Researcher: The target is a group 1 truncated hemoglobin from Pseudomonadaceae, and the binder is a 94-residue miniprotein.

Target: MRVLAIILISLLALWGCRSGPPESQPQPPDGSLFVELGGLAGISRVVDGLLFRIADDQRIVHHFAEADFERLRIQLIEQLCTESGGPCQYQGDSMAEAHAGMSITESEFQAMLEDLAAAMDEEGIAPATQRRLLTRLRPLGRDIIAH

Starting binder: RRRDDDDDDDLRRRARRFLRHHAMDVVQRYARENGDGPPGSAISYLLAWRDVAREMYREHRDEFERARSVEELRALLERLEPRMRRLLAEFMAR

Computed backbone of the complex, before any changes:
């Protein structure tokens, strides 16, 4: 019976069985972090909030003096899309190129994560969702932090 | 007291977020139209974007705070876009 659910099919085919509108909201599996962030549109809003906070963050704003603005924004969106399990394809060299010439400290990386968390919170993303994303991002600091 | 204030605070935060995101779209179009920045341009655009968003909210505070729906905010932002573009050009020229 239920099996069909996805099959719709039938279901609907079932001629109107009832206005059983698609009522289920399946709980997202682990690979659904992208959906919980609001997809590309939600991630874009989070990235804009992050960049707005970076503009006021004297601890880290200087690291962006040499970056290309359009490339920076797009690469941040692609990074979060990839790390959340979305349909983006992050090119390995893109991350390294986006941070080429940056020498960030561990405390500066933490400041970036704080700004990201605040941006997610401002967009109304659930705290558990925020923690899942941050946990996936922390290991990437090893590739960015200078010695 | 706190509950009613929370609703008004949510509306004001929403208006500022919508303005900020719309201003980002304006900045990106401006950057494409002006042939891009050399690599050192990101901080100039970032700071100009921040300043445009702040100045637009300051100049039009009453209108932003009166908006009660996303549709009203969108209409307001579309009407204000020429002013945003002029401010952006001024800030980029600094």
């Amino acid at each position: 019976m239920r099996v069909l659910a996805i099959i719709l099919i039938s279901l609907l085919a079932l001629w109107g069985c009832r206005s059983g509108p698609p009522e289920s909201q399946p709980q997202p599996p682990d690979g659904s972090l992208f959906v919980e962030l609001g997809g590309l549109a939600g991630i874009s809003r989070v990235v804009d909030g992050l960049l707005f906070r970076i503009a006021d963050d004297q601890r880290i704003v200087h690291h962006f003096a040499e970056a290309d603005f359009e490339r920076l924004r797009i690469q941040l969106i692609e990074q979060l899309c990839t790390e959340s399990g979305g349909p983006c394809q992050y090119q390995g060299d893109s991350m390294a190129e986006a941070h080429a010439g940056m020498s960030i400290t561990e405390s500066e990386f933490q400041a970036m994560l704080e700004d990201l968390a605040a941006a997610m919170d401002e967009e109304g993303i659930a705290p558990a969702t925020q923690r899942r994303l941050l946990t996936r991002l922390r290991p990437l600091g090893r590739d960015i932090i200078a010695h | 007291r706190r509950r009613d204030d929370d609703d008004d605070d949510d509306l004001r935060r929403r208006a500022r977020r919508f303005l900020r995101h719309h201003a980002m779209d304006v900045v990106q179009r401006y950057a494409r139209e002006n042939g891009d920045g050399p690599p050192g341009s990101a901080i100039s655009y970032l700071l100009a974007w921040r300043d445009v968003a702040r100045e637009m909210y300051r100049e039009h505070r009453d209108e932003f705070e009166r908006a009660r729906s996303v549709e009203e905010l969108r209409a307001l932002l579309e009407r204000l876009e020429p002013r945003m573009r002029r401010l952006l050009a001024e800030f980029m020229a600094r």

Where do they meet?

Modeller: Two binder helices lie across a mostly helical site, where the target's hydrophobic Leu51, Phe52, Ala55 and Phe69 sit among charged Asp48, Asp56, Glu70, Arg73, Glu122 and Glu123. All structures and binding effects here are computed, not measured.

Researcher: What does R20A+V27I+L47V do?

Modeller: It is predicted to impair binding severely. In the parent, binder Arg20 touches target Phe52 and pairs with Glu122, while binder Val27 and Leu47 meet target Phe69 and Ala55, respectively. The mutant has no reliable placement. Losing the charge pair may contribute, but the substitutions cannot be judged separately.

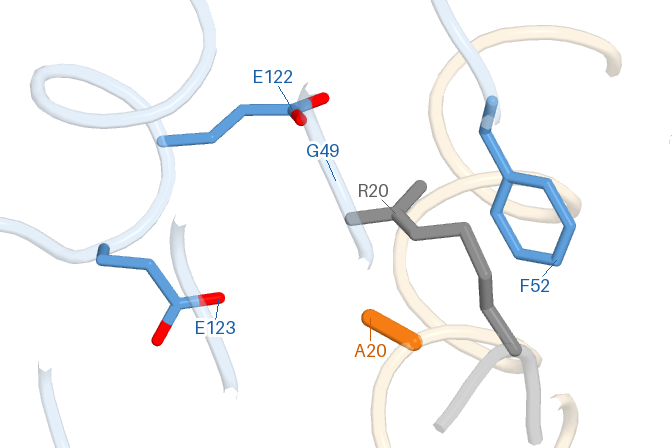
R20A near target Phe52 and Glu122, with the old side chain gray, the new one orange and target residues blue. Dashes in these pictures mark polar contacts in a single prediction; the text counts only contacts that most of the models share.

Researcher: And R54V, on the second helix?

Modeller: It is predicted to be tolerated, without gain, so the parent stays. Valine gives up a salt bridge to target Asp56 and only grazes Phe52, suggesting that this bridge is dispensable.

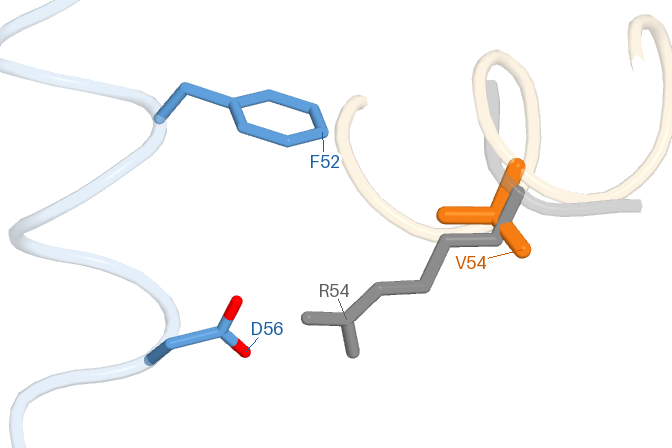
R54V beside target Phe52 and Asp56.

Researcher: What about V27L+G40W+L46Y?

Modeller: This is a far poorer predicted binder, with no dependable bound structure. The parent's Val27 and Leu46 both touch target Phe69, Leu46 also reaches Leu51, and its loop Gly40 skims the surface. Larger side chains may crowd this region, though no single one can be blamed.

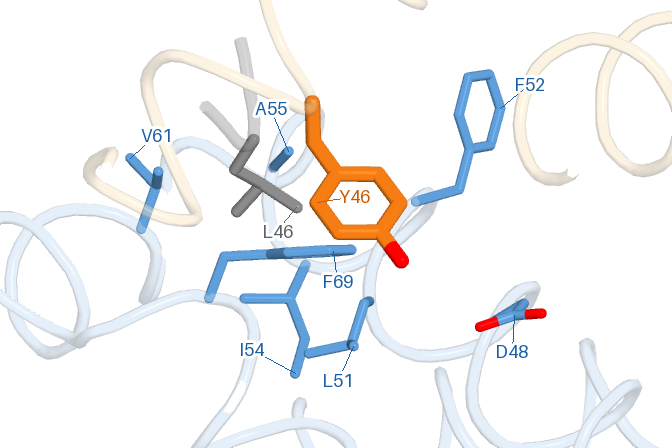
L46Y among target Leu51, Ala55 and Phe69.

Researcher: How does R50N fare?

Modeller: By the model, it is much less likely to bind. Binder Arg50, on the second helix, rests against target Phe52 and Ala55, hydrogen-bonds to the Ala55 backbone and pairs with Asp56. Short, neutral asparagine probably cannot do all this, and the mutant's position becomes uncertain.

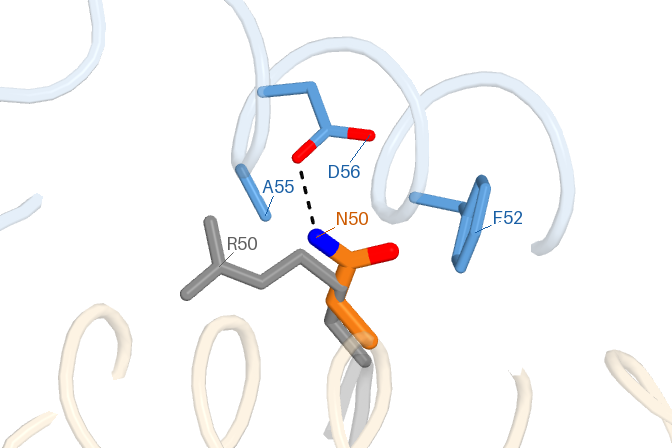
R50N with target Phe52, Ala55 and Asp56.

Researcher: And Q28H, on the first helix?

Modeller: It is predicted to impair binding. Histidine touches target Phe69, Glu70 and Arg73 but lacks glutamine's hydrogen bond to Arg73. The rigid ring may suit this polar edge less well than a flexible amide.

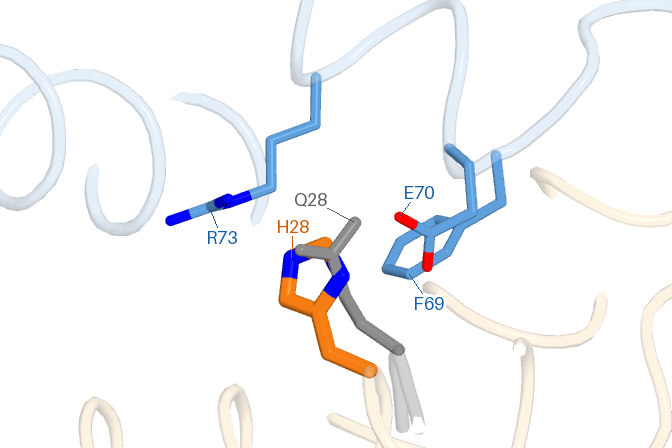
Q28H beside target Phe69, Glu70 and Arg73.

Researcher: What does H21L do on that helix?

Modeller: It makes a poorer predicted binder. Leucine still touches target Arg45 and Asp48 but cannot replace histidine's hydrogen bond to Asp48, which plausibly needs a polar partner. Binder Gln28 also loses its bond to target Arg73.

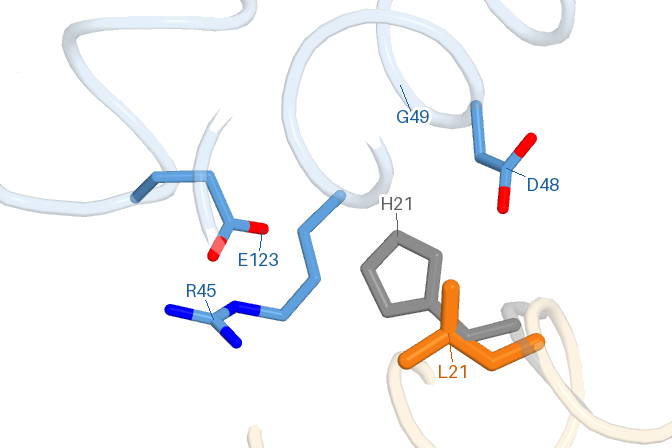
H21L near target Arg45 and Asp48.

Researcher: What about R54K?

Modeller: Predicted binding is about unchanged, and the parent is kept. Lysine preserves the salt bridge to target Asp56 and touches Phe52. Binder Gln28 again loses its bond to target Arg73, so that loss alone probably explains neither Q28H nor H21L.

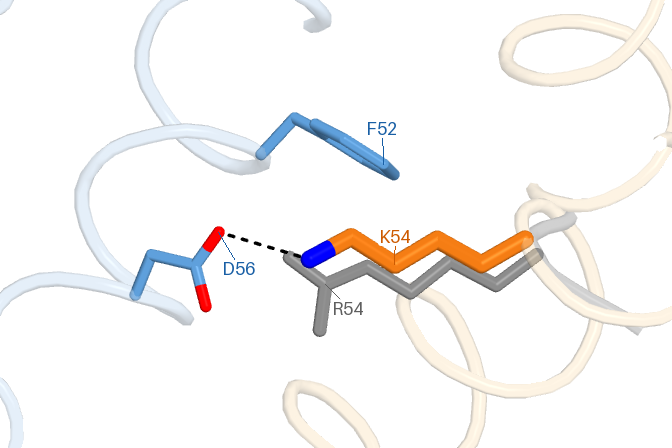
R54K beside target Phe52 and Asp56.

Researcher: And H21L+M24L+L46K?

Modeller: The combination is predicted to be very damaging, leaving no convincing placement. Besides repeating H21L, it alters binder Met24, which touches target Asp48, Phe69 and Arg73, and puts a charge where Leu46 meets hydrophobic side chains. Burying lysine could be costly, but its share is unknown.

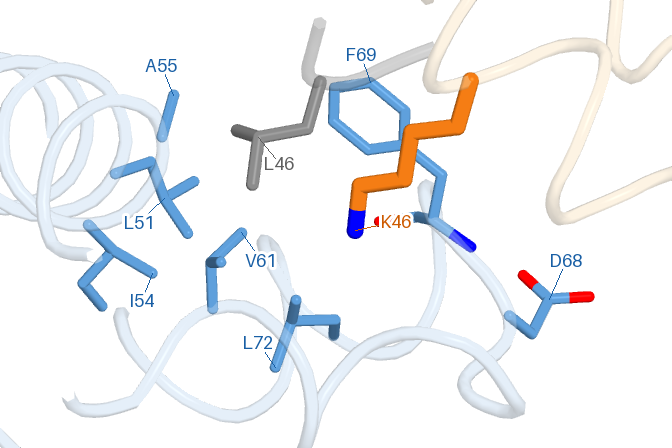
L46K, laid onto the parent's pose, near target Leu51, Val61 and Phe69.

Researcher: How about L46E+L47F+R50H?

Modeller: That mutant is far less likely to bind, by the model, and cannot be positioned reliably. Possible causes include a carboxylate facing target Leu51 and Phe69, extra bulk near Ala55, and the loss of binder Arg50's salt bridge.

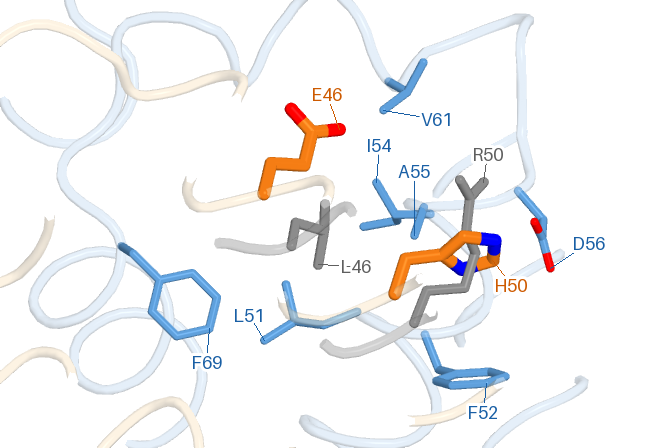
L46E+R50H, laid onto the parent's pose, near target Leu51, Asp56 and Phe69.

Researcher: What does G37N+S41N+R50F give?

Modeller: A much poorer predicted binder, again without a trustworthy complex. In the parent's loop, Gly37 makes no lasting contact and Ser41 only brushes target Ala65 and Ala67. Given R50N, removing arginine is the natural suspect, although the loop substitutions may contribute.

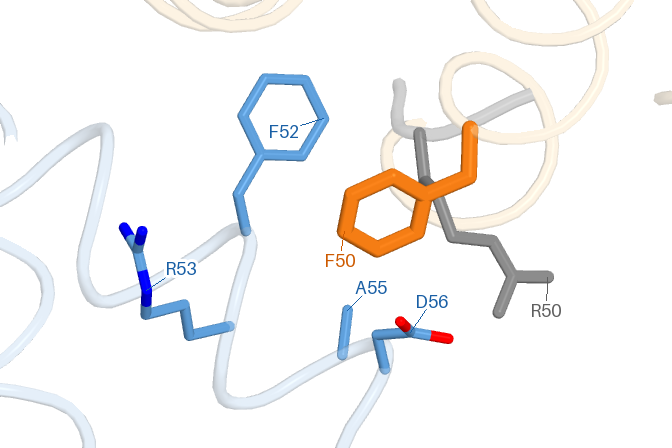
R50F with target Phe52, Ala55 and Asp56.

Researcher: And I43E, early in the second helix?

Modeller: It is predicted to improve binding, and this mutant becomes the parent. Glutamate keeps isoleucine's contacts with target Val61 and Ala65 and adds Phe64, including a hydrogen bond between backbones. Binder Ala42 also reaches Phe64, while Gln28 loses its bond to target Arg73. With no new salt bridge, the benefit may come from closer seating of the helix.

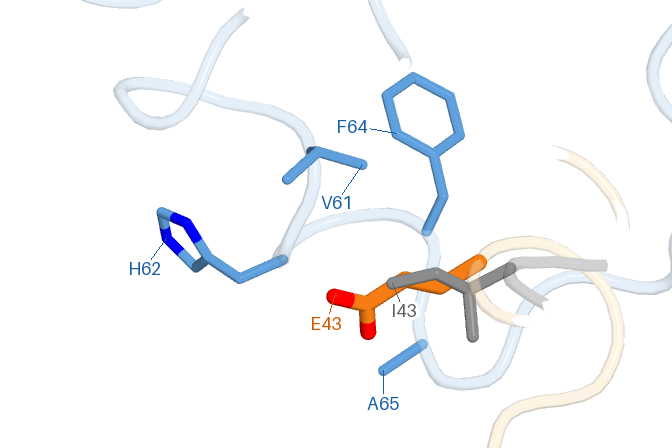
I43E beside target Val61, Phe64 and Ala65.

Researcher: What about P39R, in the loop?

Modeller: This is a better predicted binder and is carried forward. Neither proline nor arginine touches the target steadily, although binder Ala31 gains contact with target Phe69. The contacts offer no clear explanation; altered loop flexibility or attraction to the acidic surface are possibilities.

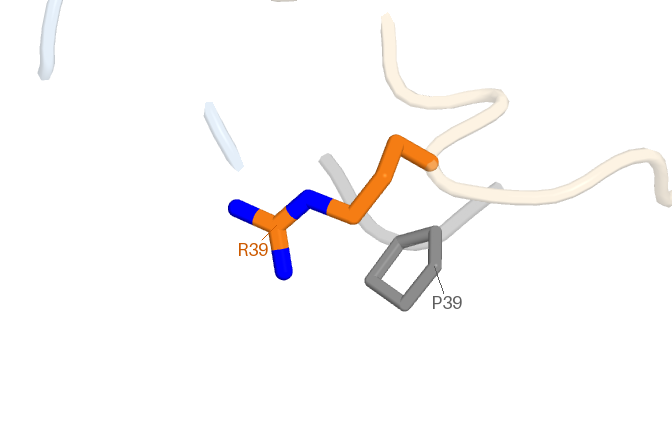
P39R, with no target residue close enough to draw.

Researcher: How does R20Y fare?

Modeller: It is predicted to be damaging. Tyrosine keeps contact with target Phe52, adds Gly49 and hydrogen-bonds to Glu122, but forfeits this parent's salt bridges to Glu122 and Glu123. Positive charge seems useful here, even with target Arg53 nearby.

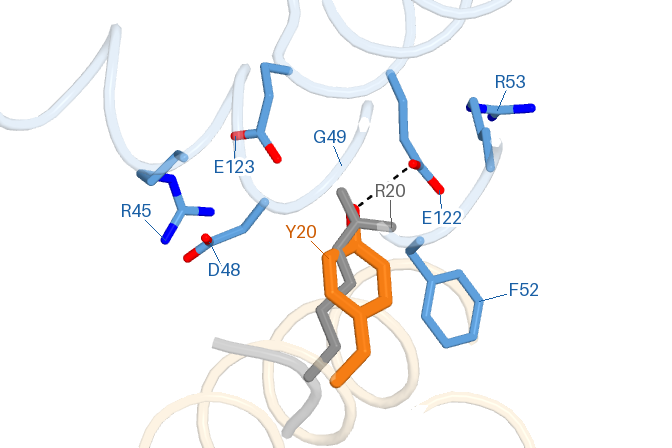
R20Y among target Gly49, Phe52, Glu122 and Glu123.

Researcher: And M24A+S41N+W49M?

Modeller: Together they are predicted to be advantageous, and all pass into the parent. Binder Ala24 keeps contact with target Asp48 but releases Phe69 and Arg73. Binder Met49 retains tryptophan's contacts with Leu51 and Phe52, trading Asp48 for Phe69, and Asn41 hydrogen-bonds to the target's Ala65 backbone. Binder Asp25 now pairs with target Arg73, and binder Gln28 bonds to Glu70. Smaller side chains may let the helices settle, but no substitution earns the credit alone.

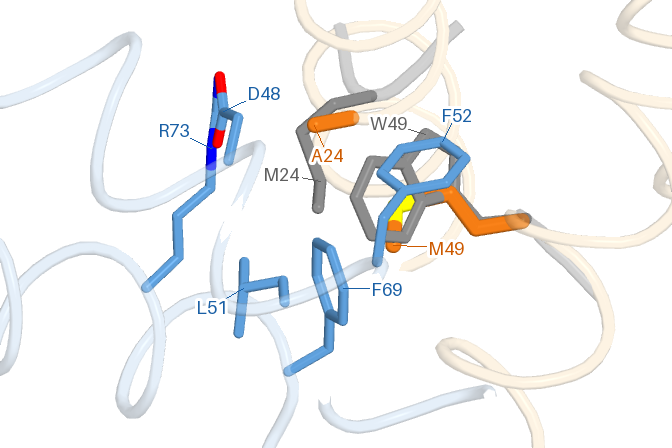
M24A+W49M with target Asp48, Leu51, Phe52, Phe69 and Arg73.

Researcher: What does D36Y do in the loop?

Modeller: It is predicted to be neutral and is not kept. Tyrosine lies against target Asp68, removing a close approach of negative charges. Water may already screen that repulsion.

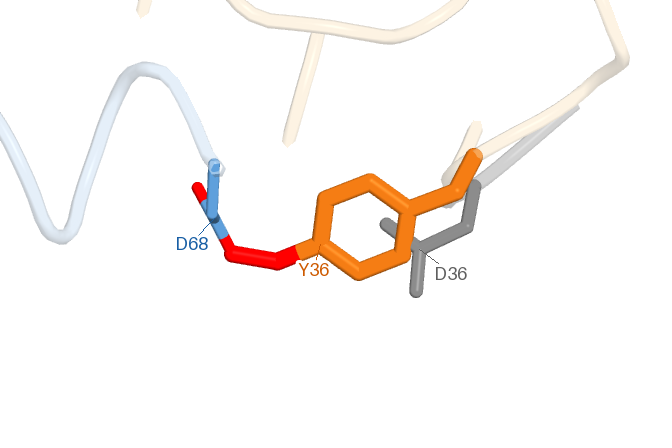
D36Y beside target Asp68.

Researcher: What about R32K+L46V+R50F?

Modeller: It is predicted to impair binding greatly. Binder Lys32 scarcely reaches target Glu70, arginine's former salt-bridge partner, and the shorter Val46 loses target Phe64. Binder Phe50 touches Phe52, Ala55 and Asp56 but cannot make arginine's hydrogen bond or salt bridge. Binder Gln28 and Arg54 also lose their bonds to Glu70 and Asp56, respectively. These losses probably act together.

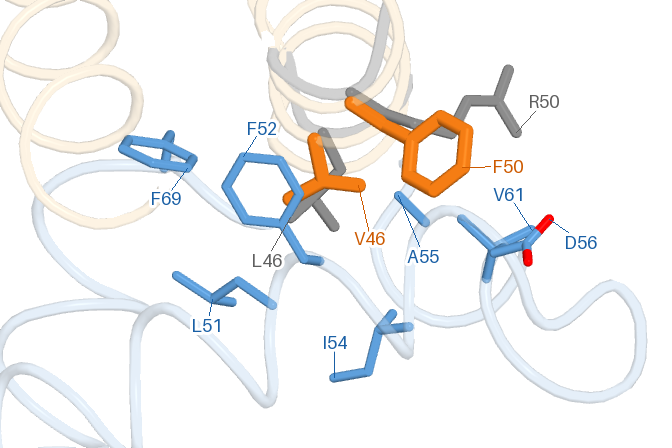
L46V+R50F near target Leu51, Ala55, Asp56 and Phe69.

Researcher: And A23L, on the first helix?

Modeller: It is about as likely to bind as the parent, by the model, so alanine stays. Leucine makes fuller contact with target Phe52, which alanine only skims, but covering more of that ring apparently adds little.

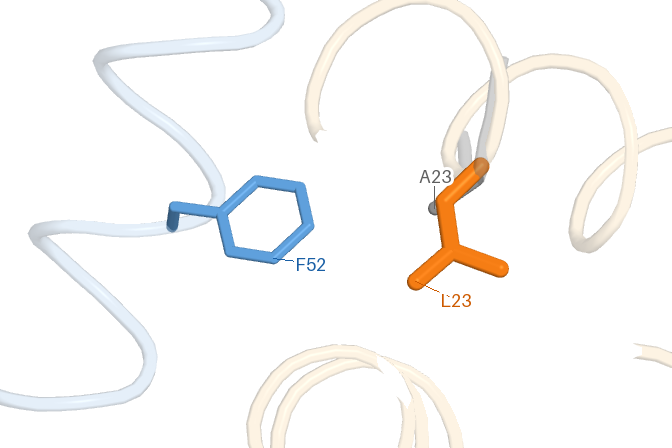
A23L beside target Phe52.

Researcher: Which design is best overall?

Modeller: The one carrying M24A+P39R+S41N+I43E+W49M, a far better predicted binder than the start, with a confidently modelled interface.

Final binder: RRRDDDDDDDLRRRARRFLRHHAADVVQRYARENGDGPRGNAESYLLAMRDVAREMYREHRDEFERARSVEELRALLERLEPRMRRLLAEFMAR

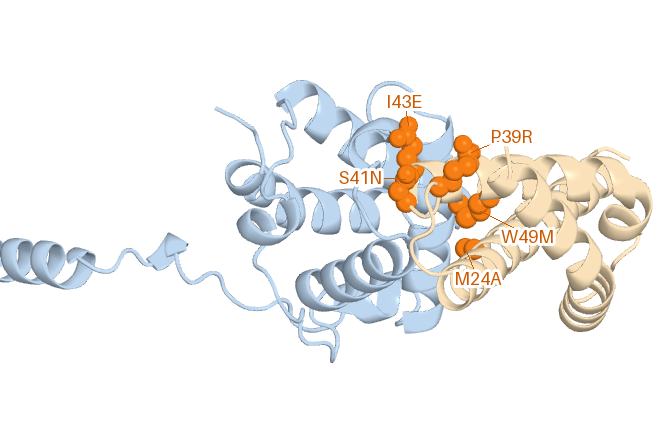
The final complex, with the target pale blue, the binder pale orange and side chains that differ from the start as orange spheres.

Researcher: What does this target want from a binder?

Modeller: The predictions favor a hydrophobic centre of moderate bulk: binder Leu46 and Met49, supported by Val27, Tyr45 and Ala53, covering target Leu51, Phe52 and Phe69. Around it they favor matched polar partners, especially binder Arg50 for target Ala55 and Asp56, Arg20 for target Glu122, His21 for target Asp48, and Gln28 for target Glu70 and Arg73. Binder Glu43 beside target Phe64 and Arg39 in the loop are also favored, as are Ala24 and Asn41 in combination with Met49.

They argue against removing the charge at binder positions 20 or 50, or putting leucine at 21 or histidine at 28. Replacing Leu46 also looks risky, though that evidence comes only from combined substitutions. Positions 23, 36 and 54 accept the replacements tried, with no predicted gain.